The starting design is an antibody Fv modelled against LSm6, the U6 snRNA-associated Sm-like protein of jawed vertebrates. All structures and binding effects described here are inferred by computation, and none is measured.

Target: MSLRKQTPSDFLKQIIGRPVVVKLNSGVDYRGVLACLDGYMNIALEQTEEYVNGQLKNKYGDAFIRGNNVLYISTQKRRL

Starting design: VH: QITLKESGPTLVKPTQTLTLTCTFSGFSLSTDEGVVSWIRQPPGKALEWLASIVGSDKKYYNPSLKSRLTVTKDTSKNQVVLTMTNMDPVDTATYYCARIGNGSDAYWGQGTLVTVSS VL: DIQMTQSPSSLSTSVGDRVTITCRASQDVNNFLAWYQQKPGKAPKLLIYDATSLQSGVASRFSGSGSGTDFTFTISSLQPEDVATYFCQQLLIIPFTFGQGTKLEIK

A model of the two together, with the target as the first chain:
């Protein structure tokens, strides 16, 4: 464990392989398993579902989300 | 400045395996930097995405070609290698490597024409 | 796979004219759509990313609009150097599919 304060980038690396919610600036949520994150916030998701206003709108396999569209990423607790 | 260049054979016989190398500079794939993709274009036809590899070494393949494709990276050499098995004349195309950057897919190699014939 | 249907397949018009090319996705791709220009013997050149954002170093006469399934690429005033083939590409769902292209010529 680093002796310095954990950065946001350190947190995101720890959650690779876990279920996440990616909120876009547009208000759309993508839920899936975080497969990759780069330093520009380009995100690869697996088993991806798209939610709009809390309603499931689309299911995808693998999706790729460009970082300039991302408002935040959070962990998804147990499948709800 | 970001540059990419494809290298490898220009002529391949049917059933052989194609190996192409993308050598790049101006970025790294060693940890959390960038995405490199392979894209091909048959003469006079649309572009077709083949594969991508990211800094975490995660790989993504076009499902229609996945059984024939392998992409790997060598971070010490700033190289990405594409292997495509069981080549056929319909695979004749210009093969490009490209970097997908911040909100864009802006950096392309010049491409290399690979001809598959007897 | 998401099919990208581009129209028209070819277009011939005059210098100074407004050019409009459309691209339709078979599924919602949000704003994850790019437009490329390709001249013979050259790699594609990115013009528009995220459906509407102009790539750095690209002339302001080029623009993009739309979201979801229906997208439009516009050249506000055609210049001689704009003779090329133009492609759309969706960048959300693997495989990242391209449109078949629009060949633009000057009559």
């Amino acid at each position: 464990m680093s002796l310095r304060k954990q950065t946001p980038s350190d947190f995101l690396k720890q959650i690779i392989g876990r279920p996440v919610v990616v909120k876009l600036n547009s208000g759309v949520d993508y839920r899936g398993v975080l497969a990759c994150l780069d330093g520009y916030m380009n995100i690869a998701l697996e088993q991806t579902e798209e939610y709009v206003n809390g309603q499931l709108k689309n299911k995808y396999g693998d999706a790729f989300i460009r970082g300039n569209n991302v408002l935040y990423i959070s962990t998804q607790k147990r499948r709800l | 400045q970001i540059t990419l260049k494809e290298s490898g054979p220009t002529l391949v016989k049917p059933t052989q395996t194609l190996t192409l190398t993308c050598t790049f500079s101006g970025f790294s794939l060693s940890t959390d930097e960038g995405v490199v993709s392979w894209i091909r274009q048959p003469p006079g036809k649309a572009l077709e995405w083949l594969a991508s590899i990211v800094g975490s070494d995660k790989k993504y393949y076009n499902p229609s070609l996945k059984s024939r494709l392998t992409v790997t990276k060598d971070t010490s050499k700033n190289q990405v290698v594409l292997t495509m098995t069981n080549m056929d004349p319909v695979d004749t195309a210009t093969y490009y490597c490209a970097r997908i950057g911040n909100g864009s897919d802006a950096y392309w190699g010049q491409g290399t024409l690979v001809t598959v014939s007897s | 796979d998401i099919q990208m249907t581009q129209s028209p397949s070819s277009l011939s018009t005059s210098v100074g004219d407004r050019v409009t090319i459309t691209c339709r996705a078979s599924q919602d791709v949000n704003n994850f759509l790019a437009w490329y220009q390709q001249k013979p013997g050259k790699a594609p050149k990115l013009l528009i990313y995220d459906a509407t954002s102009l790539q750095s170093g690209v002339a302001s006469r080029f623009s993009g609009s739309g979201s979801g399934t229906d997208f439009t690429f516009t050249i506000s005033s055609l210049q001689p150097e704009d003779v090329a083939t133009y492609f759309c590409q969706q960048l959300l769902i693997i495989p990242f599919t391209f449109g078949q292209g629009t060949k633009l010529e000057i009559k």

Numbering runs sequentially along each chain, without an antibody numbering scheme. Binder residues are labelled VH or VL, and all others belong to the target.

The light chain makes most of the initial contacts. In CDR-L3, VL L92 and VL I94 form backbone hydrogen bonds with a target strand at F64 and D62, while VL F96 rests against F64. Nearby, VL F32 meets L24, I65, R66 and N69, and VL D50 hydrogen-bonds to N68. On the heavy chain, VH K58 forms a salt bridge with E46, and VH Y60 lies against A44.

What does VL L92D do to a leucine site that sits against target Y30 and Y60?

Result: The mutant scores below the starting design, which is kept. No reliable pose emerges, so its contacts are unknown, but a charged carboxylate is probably a poor substitute for leucine beside two aromatic rings.

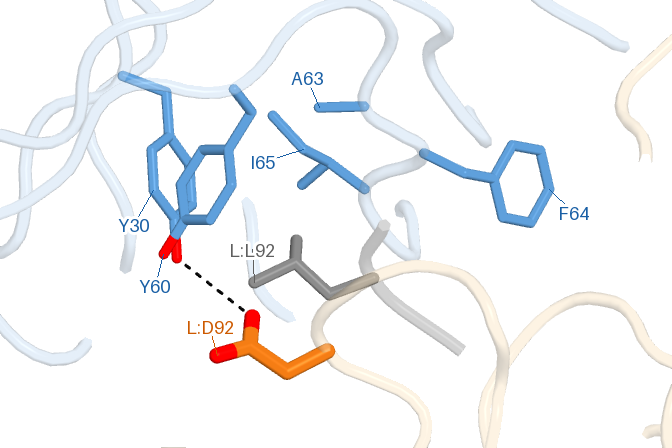
VL L92D near target Y30, Y60 and F64, with the old side chain in gray, the new one in orange and target residues in blue. Here and below, any dashes link polar atoms that lie close in one sampled model; the discussion ignores those that don't recur across predictions.

How does VH V54F fare, where the valine only grazes target C36?

Result: It is predicted to improve binding greatly and becomes the best design so far. The phenylalanine reaches C36, L37, A44 and F64, and fuller coverage of this hydrophobic patch plausibly helps in this background. Elsewhere, VH D32 gains a salt bridge to K13 and VH Y60 a hydrogen bond to E46.

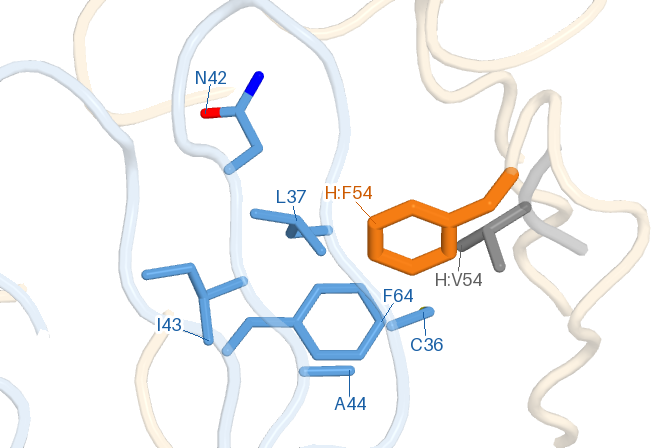
VH V54F with target C36, L37, A44 and F64.

What about VH E33F/S56E? The glutamate lightly touches target D38 and Y40, and the serine brushes C36.

Result: The calculation sees little difference, and neither swap is kept. The new ring only skims Y40, and the new glutamate finds no lasting partner, suggesting that both remain peripheral.

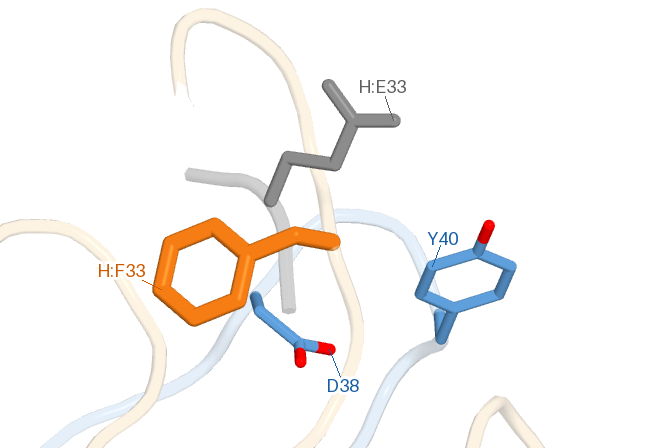
VH E33F beside target D38 and Y40.

Does the charge-preserving pair VH D32E/R99K matter? The aspartate forms a salt bridge with target K13, touches D38 and bonds to the G39 backbone, while the arginine barely reaches Y40.

Result: The mutant scores level with the best design so far and is set aside. VH E32 retains only the backbone bond, and VH K99 has no stable contact. The K13 salt bridge appears dispensable.

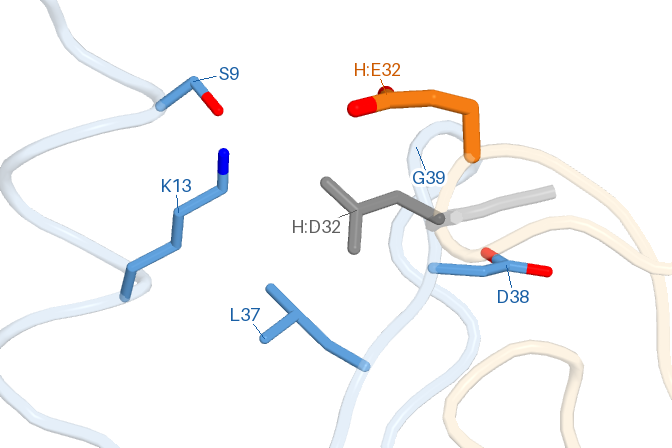
VH D32E with target K13, D38 and G39.

What happens with VH E33D/VL I94F? The glutamate sits loosely by target D38 and Y40, while the isoleucine contacts D62 and F64 and shares a backbone hydrogen bond with D62.

Result: This mutant is expected to be a stronger binder, and both swaps carry forward. VL F94 preserves those interactions and adds A63, whereas VH D33 stays marginal. VH N102 also picks up G67. Broader coverage of the strand is a likely explanation, though this pair alone cannot assign the credit.

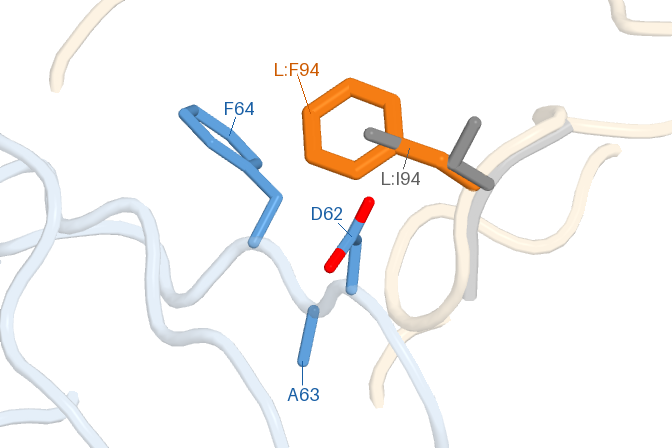
VL I94F alongside target D62, A63 and F64.

What comes of VH G34K, at a glycine in faint contact with target D38?

Result: The swap is disfavored by the calculation and dropped. The lysine lies against Y40 and hydrogen-bonds to it, while VH N102 loses G67. These contacts do not clearly explain the decline; the loop may need glycine's small size or flexibility.

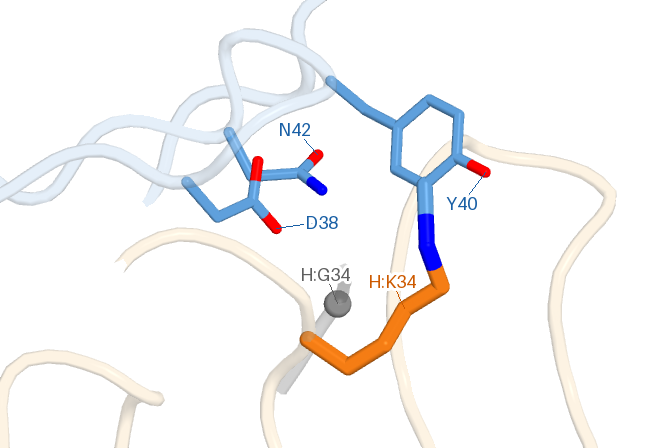
VH G34K near target D38, Y40 and N42.

How does the design respond to VH Y60Q/VL F32I? The tyrosine contacts target A44 and D62 and hydrogen-bonds to E46, and the phenylalanine rests on L24 and N69.

Result: Predicted binding is sharply impaired, so both rings stay. The glutamine hardly reaches A44, the isoleucine only grazes N69, and VH F54 loses A44 as well. The smaller side chains probably leave the interface underpacked, although their separate costs are unknown.

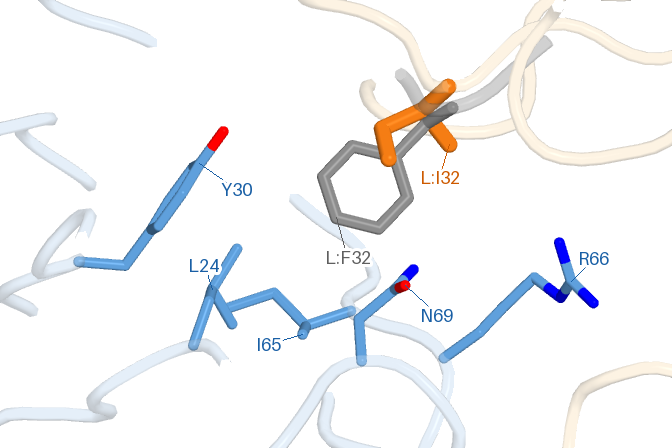
VL F32I with target L24, Y30 and N69.

What if VL F94I restores the original isoleucine, replacing the ring that spans target D62, A63 and F64?

Result: The reversal scores below the best design so far, and VL F94 stays. Isoleucine keeps the backbone bond but gives up A63, and VH N102 loses Y40 and G67. Because VH D33 is unchanged, this comparison isolates a benefit from the phenylalanine, plausibly its wider packing surface.

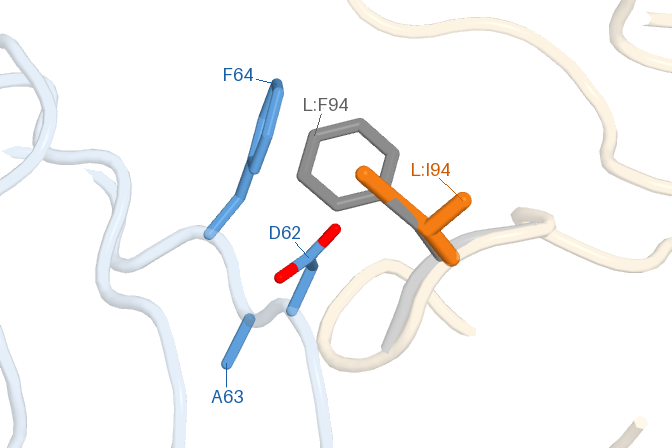
VL F94I beside target D62, A63 and F64.

Does VH T31Y change anything, given that the threonine has no persistent target contact?

Result: Predicted binding is essentially unchanged, and the threonine remains. The tyrosine leans on K13, but CDR-H3 loses contacts with G67 and N68, so gains and losses may cancel.

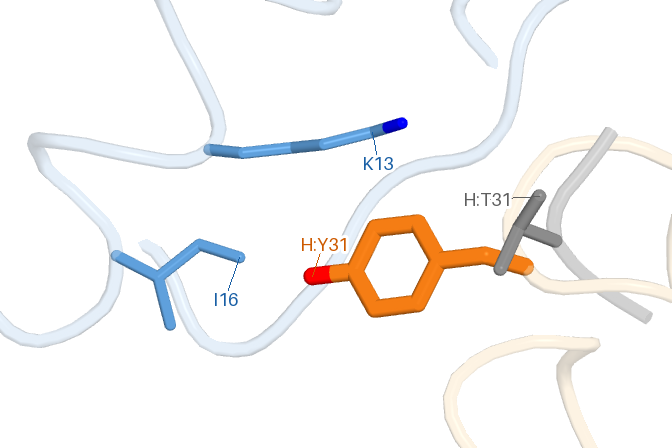
VH T31Y near target K13 and I16.

Where does VH F54V/VL L91V land? The phenylalanine covers target C36, A44 and F64, while the leucine now only brushes F64.

Result: It scores about even with the best design so far and is not adopted. VH V54 contacts C36 and F64 here, VL V91 stays marginal, and the heavy chain's bonds to E46 disappear. The contacts do not fully explain the tie, given the large effect of VH V54F earlier. Valine packs more closely than it does in the starting design, so the ring's value may depend on the surrounding swaps.

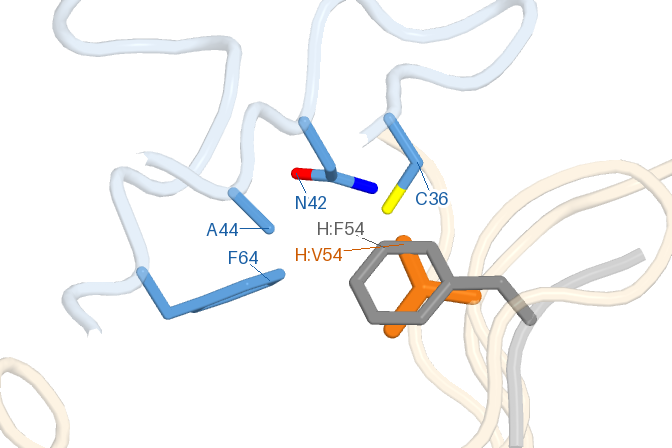
VH F54V with target C36, A44 and F64.

What is the effect of VH D33E/VL F32Y? The aspartate skims target D38 and Y40, and the phenylalanine presses against L24 and N69.

Result: The calculation has no clear preference, so the design stays as it is. Tyrosine makes the same contacts as phenylalanine, and the glutamate barely meets Y40. Either aromatic ring seems to suit this VL site.

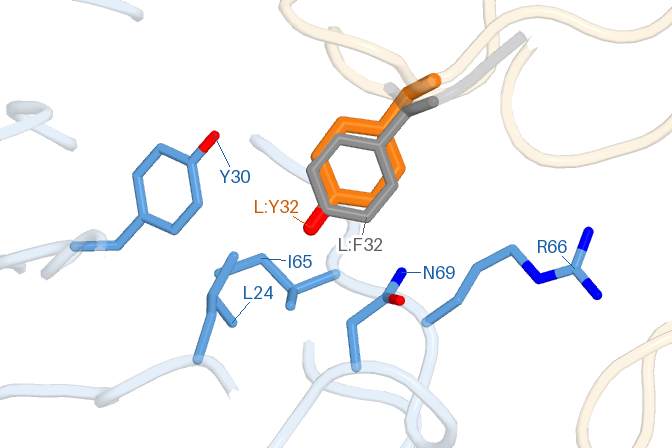
VL F32Y among target L24, Y30 and N69.

How about VL N30K/F96V? The asparagine lightly touches target V28, Y30 and E50, and the phenylalanine sits against F64.

Result: The mutant is expected to be a much weaker binder and is discarded. The lysine forms a salt bridge with E50, but the valine has no steady hold on the target, and both VL D28 and VL L92 lose interactions with target Y60. Lost aromatic packing may outweigh the new charge pair, though neither swap is tested alone.

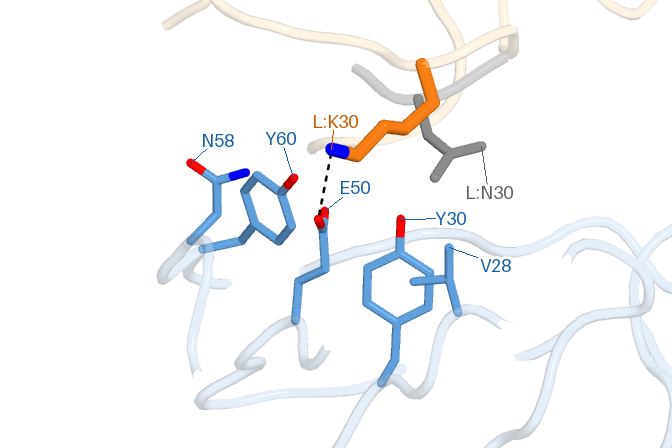
VL N30K near target V28, Y30 and E50.

What does VH R99S do, when the arginine makes only glancing contact with target Y40?

Result: It leaves predicted binding about where it was and is not carried forward. Serine has no regular target partner. Like the earlier lysine, it suggests that arginine is not essential here.

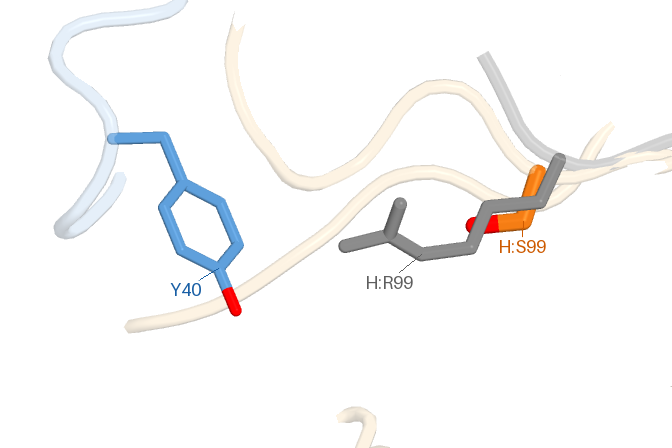
VH R99S beside target Y40.

What follows from VH I100D/VL Q27F, where the isoleucine rests on target F64 and the glutamine on target Y60?

Result: The pair scores on a par with the best design so far, which stands. The aspartate trades F64 packing for a hydrogen bond to N42, while the phenylalanine contacts N58 and Y60. The swaps could each be neutral or could offset one another.

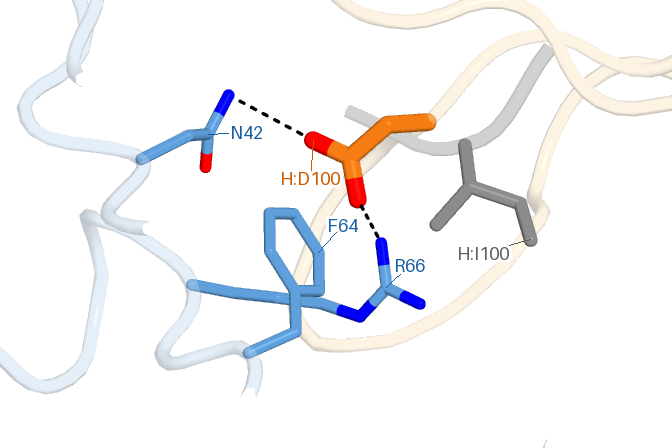
VH I100D with target N42, F64 and R66.

How does the charge reversal VL D50R play out, at an aspartate hydrogen-bonded to target N68 and N69?

Result: The calculation strongly disfavors it, and the aspartate is retained. Arginine touches N68 but makes neither hydrogen bond, and CDR-H3 loses contacts with Y40, G67 and N68. This site probably prefers a hydrogen-bond acceptor, and nearby target R66 may repel a positive charge.

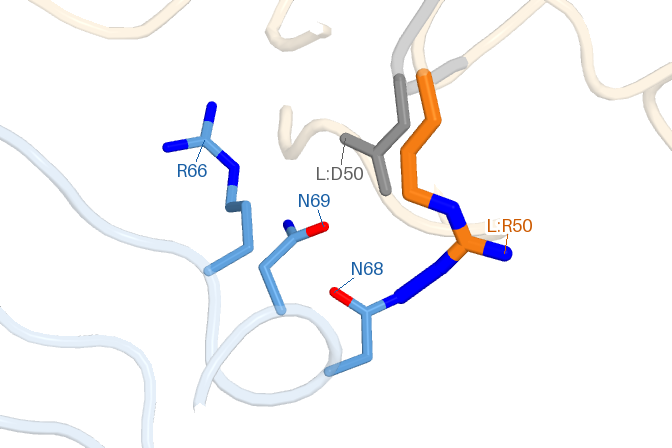
VL D50R near target R66, N68 and N69.

What happens with VH G103E/VL I93A? The glycine's backbone hydrogen-bonds to target R66 and N68, and the isoleucine lies against target Y60.

Result: The pair is predicted to improve binding and becomes the best design so far. VH E103 keeps only the backbone bond to R66, and VL A93 just brushes Y60, D62 and A63, so local contacts do not explain the gain. Farther away, VH D32 engages K13 and D38, and VH R99 bonds to Y40. A shift in fit or a negative charge near R66 may help, but neither swap can be credited alone.

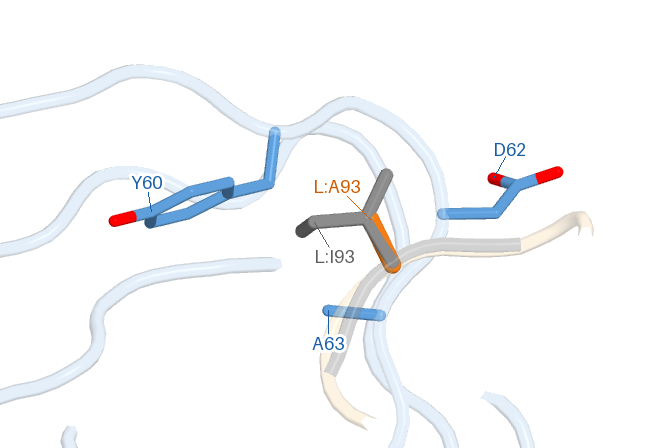
VL I93A alongside target Y60, D62 and A63.

What does VL A93K make of the alanine's loose contact with target Y60, D62 and A63?

Result: The mutant scores about the same, so alanine stays. Lysine packs against Y60, while the VH D32 salt bridge to K13 and a VL N30 hydrogen bond to E50 are lost. Extra bulk here seems to bring no net benefit.

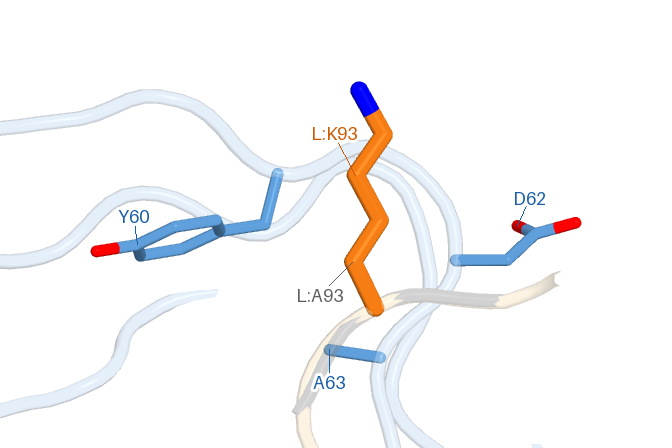
VL A93K alongside target Y60, D62 and A63.

The best design overall carries VH E33D/V54F/G103E and VL I93A/I94F. It scores far above the starting design, and its interface is predicted with confidence.

Final design: VH: QITLKESGPTLVKPTQTLTLTCTFSGFSLSTDDGVVSWIRQPPGKALEWLASIFGSDKKYYNPSLKSRLTVTKDTSKNQVVLTMTNMDPVDTATYYCARIGNESDAYWGQGTLVTVSS VL: DIQMTQSPSSLSTSVGDRVTITCRASQDVNNFLAWYQQKPGKAPKLLIYDATSLQSGVASRFSGSGSGTDFTFTISSLQPEDVATYFCQQLLAFPFTFGQGTKLEIK

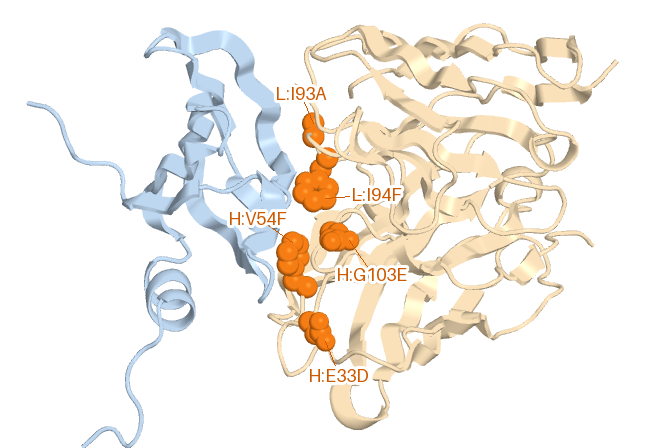
The final complex, with the target in pale blue, the binder in pale orange and side chains that differ from the start as orange spheres.

The predictions favor a binder that pairs its backbone with the target strand at D62 and F64 and surrounds it with hydrophobic side chains: leucine at VL 92 and phenylalanine at VL 94 and probably VL 96. Phenylalanine at VH 54 covers the adjoining C36, L37 and A44 patch, although its advantage over valine depends on context. Aromatic rings also appear preferred at VL 32 and VH 60, on the evidence of paired swaps. The clearest polar preference is for aspartate at VL 50, which in the final model forms a salt bridge with R66 and a hydrogen bond with N68. Glutamate at VH 103 and alanine at VL 93 are favored as a pair.

The changes to avoid, by these calculations, are aspartate at VL 92, arginine at VL 50, lysine in place of VH G34 and, in most cases, shrinking the interface's aromatic residues. Peripheral sites such as VH 31, VH 33 and VH 99 tolerate variation, and an added contact or salt bridge does not by itself mean stronger predicted binding.